The target was catechol O-methyltransferase from a catarrhine primate, an enzyme that methylates catechols such as dopamine. The site was a set of loops and helices where aromatic and other nonpolar side chains lie among charged ones.

Target sequence: MGDTKEQRILNHVLQHAEPGNAQSVLEAIDTYCEQKEWAMNVGDKKGKIVDAVIQEHQPSVLLELGAYCGYSAVRMARLLSPGARLITIEINPDCAAITQRMVDFAGVQDKVTLVVGASQDIIPQLKKKYDVDTLDMVFLDHWKDRYLPDTLLLEECGLLRKGTVLLADNVICPGAPDFLAHVRGSSCFECTHYQSFLEYREVVDGLEKAIYKGPGSEAGP

The starting design was a 67-residue minibinder with two helices: SDSEDASKLHQLYEEVFETMVDVLEIIIKLAKNPSEEDRERLISLIEKLRDLEIRYRKKYDKFYKNR

Co-folded model of the target and the binder:
């Protein structure tokens, strides 16, 4: 058969979740990945941390790097206020196709713009092609080698503003040590670490929140 | 094509990630309850992870350094 794990996850959602009910989609994905096949979704444990960050900061323009099957996109989009938007970049076109169907089924498609391509190619296009001024929040959940380069690119392209929230998943496992060293060592960021676990497994993980303070911020007195 | 290369790179990344998690979990299990069967599984997983990481790094470097 030509089925992939990602297609099987989608098929489970289509069979067991309620159309237009984002929470039921999240629960169906978590149930499948807990009981049948592990997958690299953020999951419910870390997802509650993501929810709390979104509820605190109430972003109007949110960027996601790495959609995978759409779990995080559905999770975040369900909490966005009317008129807010999520742009999600996915390099793998097969995953992107799954993500679009997941988002449509969950009923959050009006808030979500899926862009297929490498983050390094798409980020410079955000202002002109996707009508972005600055980002209120960025969720980093793609290839961990890209966290630091893409953070630097976002700043270079003028997409960060004072108060932009970066939230990075998997900073412990598999880890993003260059990204952590950069944001924790920079006076341009104010960082908070949220320890948790990989969903569906007994491995410690965590998220890092790095709030951008603007270019040339100096350490206070 | 770039699209096909991106899909293959993503597959390799996922395999590396999942294998790393398997290694960490078996290490935890061995620390709690040593067994020869689990020790052999750990060795097999480490060999698999090494091979996957080499292949992933080569494809990642080709994809990004030549762009």
């Amino acid at each position: 058969m030509g089925d992939t794990k990602e297609q099987r996850i989608l098929n489970h959602v289509l069979q067991h979740a309620e159309p237009g009910n984002a929470q039921s989609v999240l629960e169906a994905i978590d149930t499948y990945c807990e009981q049948k096949e592990w997958a690299m979704n953020v999951g419910d444990k870390k997802g509650k941390i993501v929810d709390a960050v979104i509820q605190e900061h109430q972003p109007s323009v949110l960027l996601e790097l790495g959609a995978y099957c759409g779990y995080s996109a559905v999770r975040m989009a369900r909490l966005l206020s009317p008129g807010a938007r999520l742009i999600t970049i996915e390099i793998n076109p097969d995953c992107a196709a799954i993500t679009q169907r997941m988002v449509d089924f969950a009923g959050v498609q009006d808030k979500v713009t899926l862009v297929v391509g490498a983050s390094q190619d798409i980020i410079p296009q955000l202002k002109k092609k996707y009508d972005v001024d600055t980002l209120d929040m960025v969720f980093l959940d793609h290839w961990k080698d890209r966290y630091l380069p893409d953070t630097l690119l976002l700043e270079e392209c003028g997409l960060l503003r004072k108060g932009t929230v970066l939230l990075a998943d998997n900073v412990i496992c598999p880890g993003a040590p260059d990204f952590l060293a950069h944001v924790r060592g920079s006076s341009c960021f104010e960082c908070t670490h949220y320890q948790s676990f990989l969903e569906y497994r007994e491995v410690v993980d965590g998220l890092e929140k790095a709030i951008y303070k603007g270019p040339g911020s100096e350490a206070g007195p | 094509s770039d699209s096909e290369d991106a899909s293959k790179l993503h597959q390799l990344y996922e395999e590396v990630f999942e294998t790393m998690v398997d290694v960490l979990e078996i290490i935890i299990k061995l620390a709690k309850n040593p067994s020869e069967e689990d020790r052999e599984r750990l060795i097999s997983l480490i060999e698999k992870l090494r091979d996957l990481e080499i292949r992933y790094r080569k494809k990642y470097d080709k994809f990004y350094k030549n762009r």

Nothing here was measured, and both the structures and the binding effects are computational predictions. Each step edited the best design so far, which I'll call the parent, and only edits from a step that improved on it were carried forward.

Step 1 was p.Lys65Ala, which did not alter the predicted association with the target relative to the parent. Neither side chain made a lasting contact from this spot on helix 2. A hydrogen bond from binder Ser7 to target Asp94 disappeared at no evident cost, and the parent stayed.

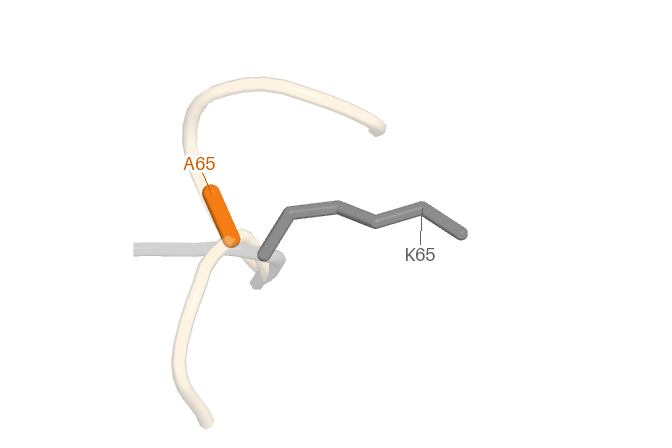
Close-up of p.Lys65Ala with the old side chain gray and the new one orange; target residues, blue in these views, are too distant to appear here. Dashes in these pictures mark polar contacts in a single prediction; a bond that most other predictions lack is treated as absent in the text.

Step 2 swapped in p.Glu14Ile, and the design ended up a stronger predicted binder. On helix 1, the glutamate had formed a salt bridge with target Lys5 and a hydrogen bond with Tyr68, but sat near the like charge of Glu6. Isoleucine kept only the packing against target Met40, while binder Glu18 took over Lys5 and binder His10 reached target Trp143. Relief of charge repulsion is a plausible reason. This became the parent.

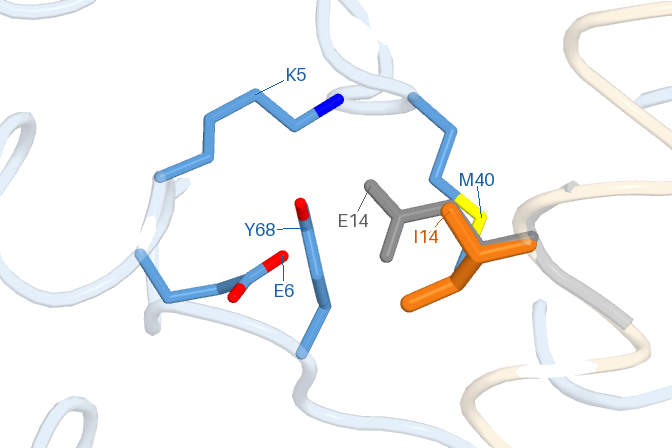
The p.Glu14Ile edit with target Lys5, Glu6, Met40 and Tyr68.

In step 3, p.Ala6Arg, p.Leu9Ile, p.His10Met and p.Leu24Met, all on helix 1, seemed to diminish predicted affinity. Arg6 added a salt bridge to target Asp121, and positions 9 and 24 kept their partners. Met10, however, lost histidine's hydrogen bond to target Asn92 and its packing against Tyr68 and Cys95, which may have outweighed the new bridge.

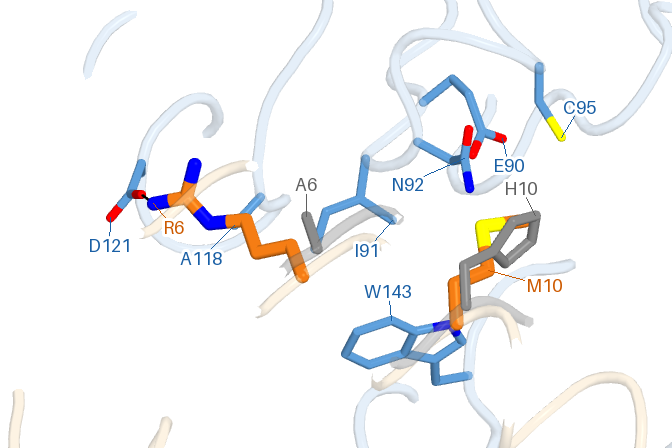
The p.His10Met and p.Ala6Arg edits with target Ile91, Asn92, Cys95, Asp121 and Trp143.

The call for step 4, p.Met20Gln, was that predicted binding stayed flat. Methionine on helix 1 had rested against target Pro174, whereas glutamine only grazed it and Lys144. That packing apparently counted for little, and the edit was not kept.

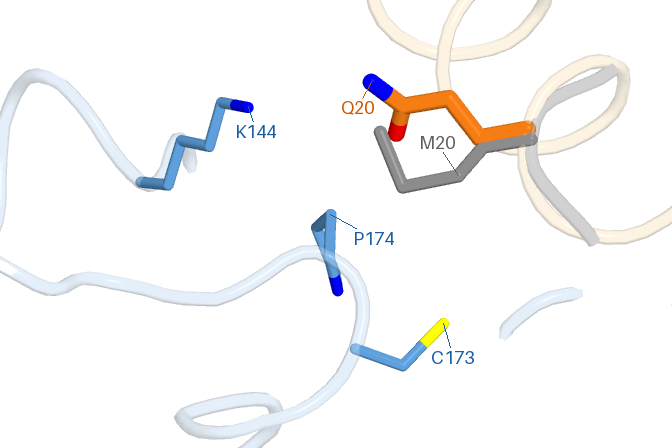
The p.Met20Gln edit with target Lys144, Cys173 and Pro174.

Step 5's variant, with p.Ser7Arg, p.Leu9Thr and p.Met20Gln, was a keeper, predicted to bind better. Early in helix 1, serine had hardly reached the target, while the longer, positive arginine lay against target Pro93 and formed a salt bridge with Asp94. Thr9 still met target Trp143, Gln20 skimmed Pro174, and binder Tyr13 gained packing against target Lys144. The new charge pair is the likeliest contributor, though it was not tested alone. All three edits went forward.

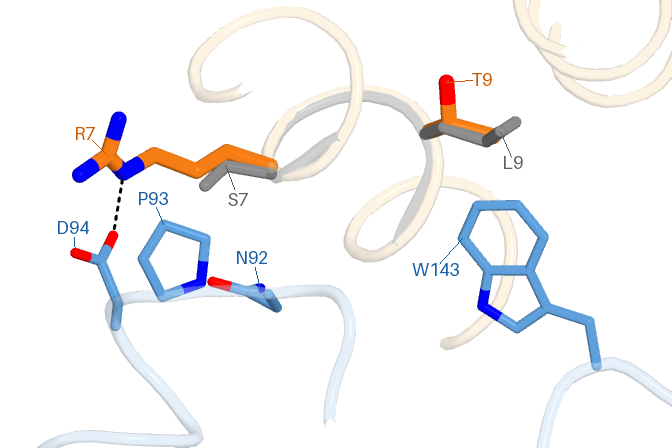
The p.Ser7Arg and p.Leu9Thr edits with target Asn92, Pro93, Asp94 and Trp143.

Following p.Arg7Lys, p.Tyr13Ala, p.Gln20Met and p.Tyr56Gln in step 6, the binder was expected to bind far less tightly. Lys7 preserved the bridge to target Asp94, and Met20 regained Pro174. But alanine at 13 on helix 1 gave up the ring that had touched target Met40, Trp143 and Lys144, plus a hydrogen bond to Lys144. On helix 2, Gln56 lost the hydrogen bond to target Asp145. Removing the tyrosines probably did most of the damage.

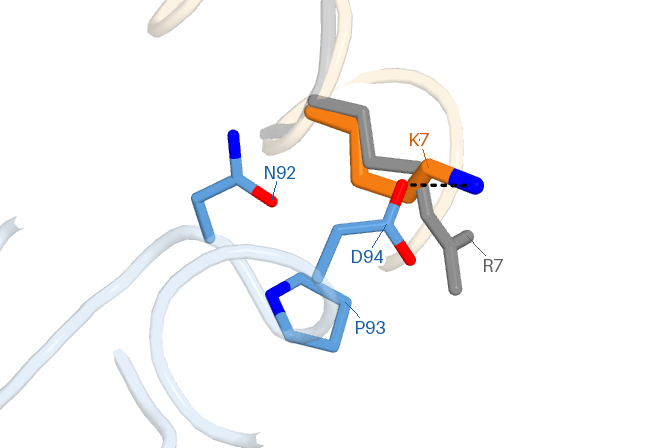
The p.Arg7Lys edit with target Asn92, Pro93 and Asp94.

Step 7 combined p.Ile14Glu, p.Val21Ile and p.Tyr60Met, which greatly weakened the modelled association relative to the parent. Glu14 recovered target Lys5 but again sat beside Glu6. Met60 on helix 2 held only target Trp143, where tyrosine had also covered Asp145 and hydrogen-bonded to Arg146. Ile21 on helix 1 kept valine's partners. Renewed repulsion and the lost tyrosine contacts could both have contributed.

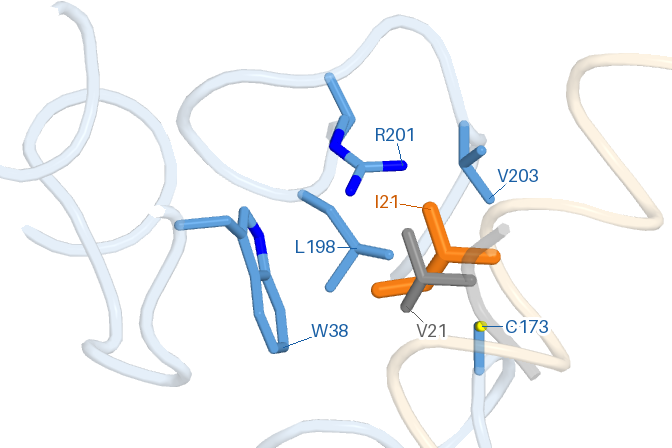
The p.Val21Ile edit with target Trp38, Leu198 and Arg201.

With p.Ser3Ala, p.His10Phe and p.Val21Ile swapped in at step 8, the design ended up a much weaker predicted binder. Position 3 scarcely met the target either way. Phe10 traded the hydrogen bond to target Asn92 and contact with Trp143 for packing against Met40 and Tyr68, and binder Tyr13 lost target Met40. Ile21 still touched target Trp38, Leu198 and Arg201. Its extra bulk may have fitted poorly, but the contacts don't explain so large a drop.

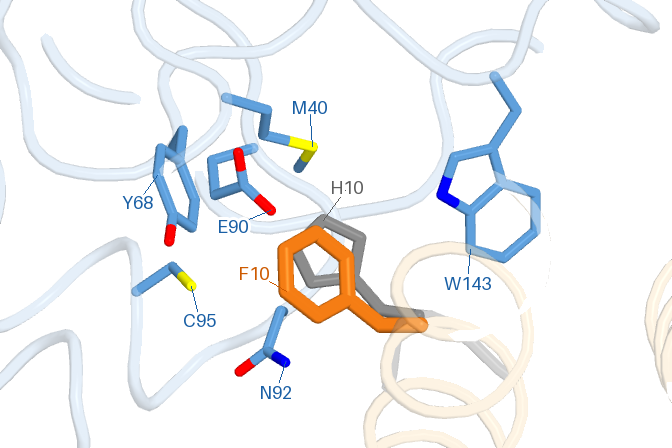
The p.His10Phe edit with target Met40, Tyr68, Asn92, Cys95 and Trp143.

In step 9, p.His10Phe, p.Ile14Lys, p.Val16Ala and p.Ile54Ala seemed to enhance predicted affinity. Lys14 kept the packing against target Met40 and added a salt bridge to Glu6, a natural pairing for a nonpolar stem with a positive tip. Phe10 made the same contacts as in step 8, so it was evidently not harmful in every setting. Positions 16 and 54, one on each helix, had no stable target contact before or after. I suspect the lysine helped, but no edit was isolated. All four entered the parent.

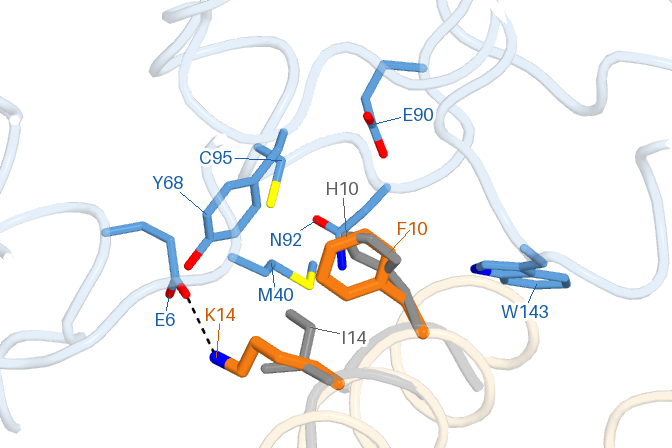
The p.His10Phe and p.Ile14Lys edits with target Glu6, Met40, Tyr68, Asn92 and Cys95.

For step 10, with p.Phe10Leu, p.Phe17Asn, p.Arg57Met and p.Phe63Leu, the call was that computed binding fell sharply. Leu10 retained only target Asn92. Midway along helix 1, Asn17 kept target Met40 and Pro174 but lost Trp38, Asn170 and Cys173. On helix 2, Met57 gave up the salt bridge to target Asp145, and Leu63 met Trp143 instead of Ile91 and Ala118. With three rings and a charge removed together, the blame can't be divided.

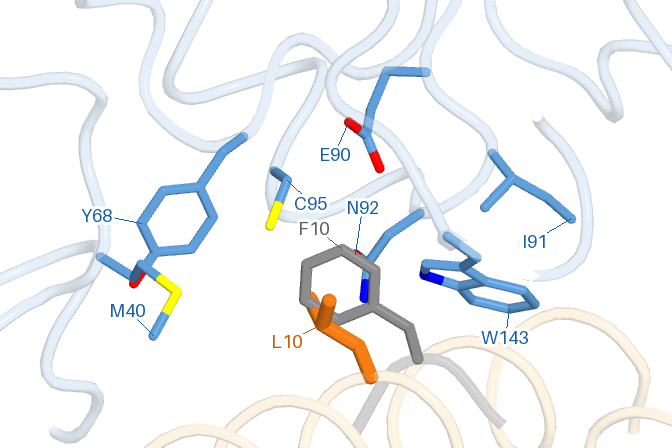
The p.Phe10Leu edit with target Met40, Tyr68, Asn92 and Cys95.

Step 11's variant, with p.Arg7Asn, p.Tyr13Leu and p.Leu24Met, was one to drop, predicted to bind far worse. Asn7 exchanged the bridge to target Asp94 and packing against Pro93 for a hydrogen bond to Asn92. Leu13 kept target Trp143 but lost Lys144, having no hydroxyl to offer, and Met24 kept target Val203 but lost Cys173. This fitted the earlier hints that binder Arg7 and Tyr13 mattered.

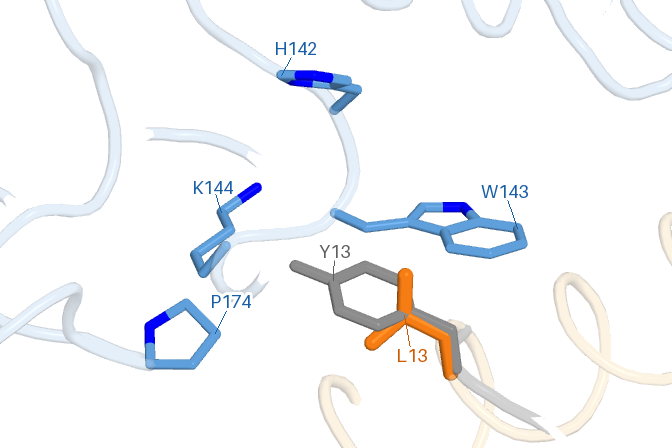
The p.Tyr13Leu edit with target His142, Trp143, Lys144 and Pro174.

Following p.Phe10Trp, p.Phe17Ile, p.Tyr64Arg and p.Arg67Glu in step 12, the binder was expected to hold the target less tightly. Trp10 gained target Trp143 but lost Met40, and Ile17 reached only Met40 and Pro174. Arg64 on helix 2 abandoned tyrosine's contacts with target Gln120, Trp143 and Arg146. At the binder's tail, Glu67 paired with target Arg146 in place of Asp121. The lost aromatic packing at 17 and 64 is a reasonable explanation.

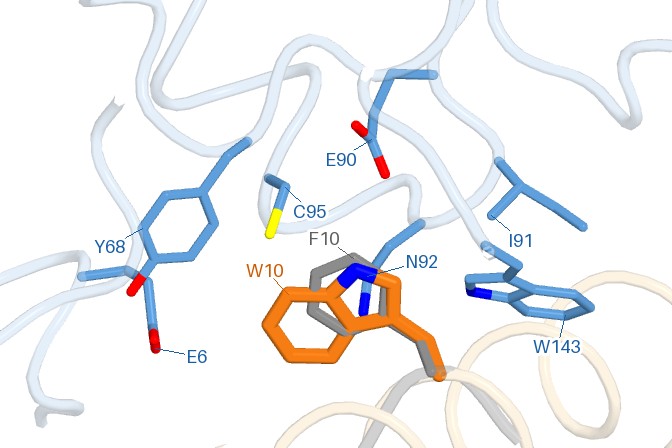
The p.Phe10Trp edit with target Tyr68, Asn92, Cys95 and Trp143.

Step 13 brought p.Phe10Tyr, p.Phe17Ile and p.Tyr64Gln, which weakened the predicted association relative to the parent. Tyr10 picked up target Trp143 while losing Met40 and Tyr68, and Ile17 again covered less than phenylalanine. Gln64 hydrogen-bonded to target Gln120 and Arg146, but those bonds apparently could not make up for the packing lost across the three positions.

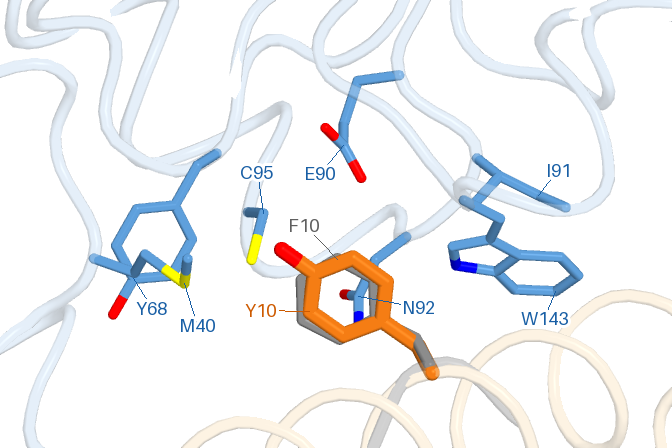
The p.Phe10Tyr edit with target Met40, Tyr68, Asn92, Cys95 and Trp143.

Step 14 swapped in p.Lys14Glu, and the design ended up a weaker predicted binder. Glutamate regained the bridge to target Lys5 and the hydrogen bond to Tyr68, but replaced the attraction to Glu6 with a like charge. Together with step 2, this single edit suggested that target Glu6 set the charge preference here.

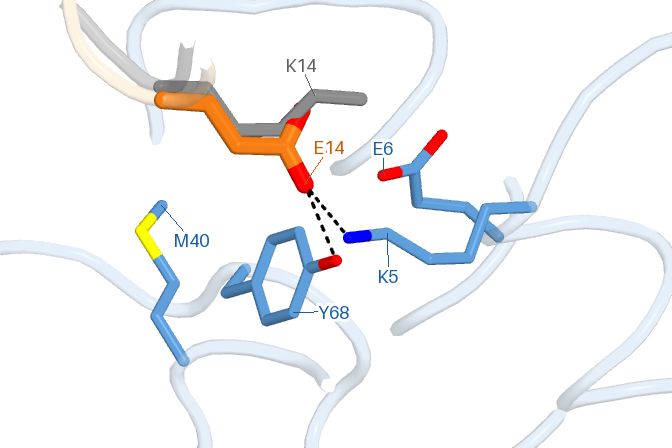
The p.Lys14Glu edit with target Lys5, Glu6, Met40 and Tyr68.

In step 15, p.Glu4Ala seemed to leave predicted affinity intact. Neither residue engaged the target steadily from this position near the start of helix 1, and the parent was retained.

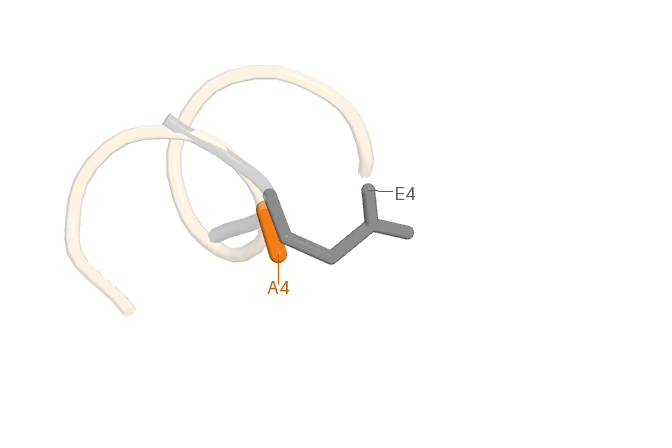
The p.Glu4Ala edit, with no target residue near enough to draw.

The best design overall was the one from step 9, predicted to bind far better than the start and with a confidently modelled interface. It carried p.Ser7Arg, p.Leu9Thr, p.His10Phe, p.Glu14Lys, p.Val16Ala, p.Met20Gln and p.Ile54Ala.

Final sequence: SDSEDARKTFQLYKEAFETQVDVLEIIIKLAKNPSEEDRERLISLIEKLRDLEARYRKKYDKFYKNR

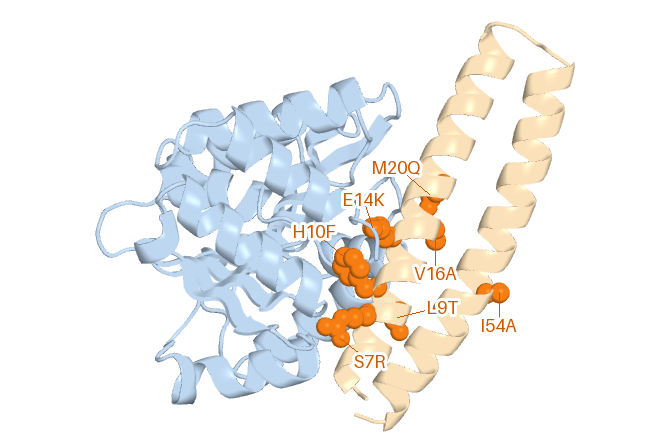
The whole final complex, with the target pale blue, the binder pale orange and the side chains that differ from the start as orange spheres.

For this target, the predictions favored a run of aromatic side chains on helix 1: Phe10 against target Met40, Tyr68 and Cys95, Tyr13 against Trp143 and Lys144, and Phe17 among Trp38, Met40 and Pro174. On helix 2 they favored Tyr56, Tyr60 and Tyr64 along the target's Trp143, Asp145 and Arg146 patch, with Phe63 on target Ile91. Around these rings they favored matched charges, with binder Arg7, Lys14, Glu18 and Arg57 facing target Asp94, Glu6, Lys5 and Asp145, respectively.

The clearest thing to avoid was glutamate at binder position 14, which fared worse in both single-edit comparisons. The predictions also went against designs that replaced interface rings with nonaromatic side chains or enlarged binder Phe10 or Val21, though that evidence came entirely from combined edits. Binder positions 4, 20 and 65 each tolerated the substitution tried, with no predicted gain from it alone.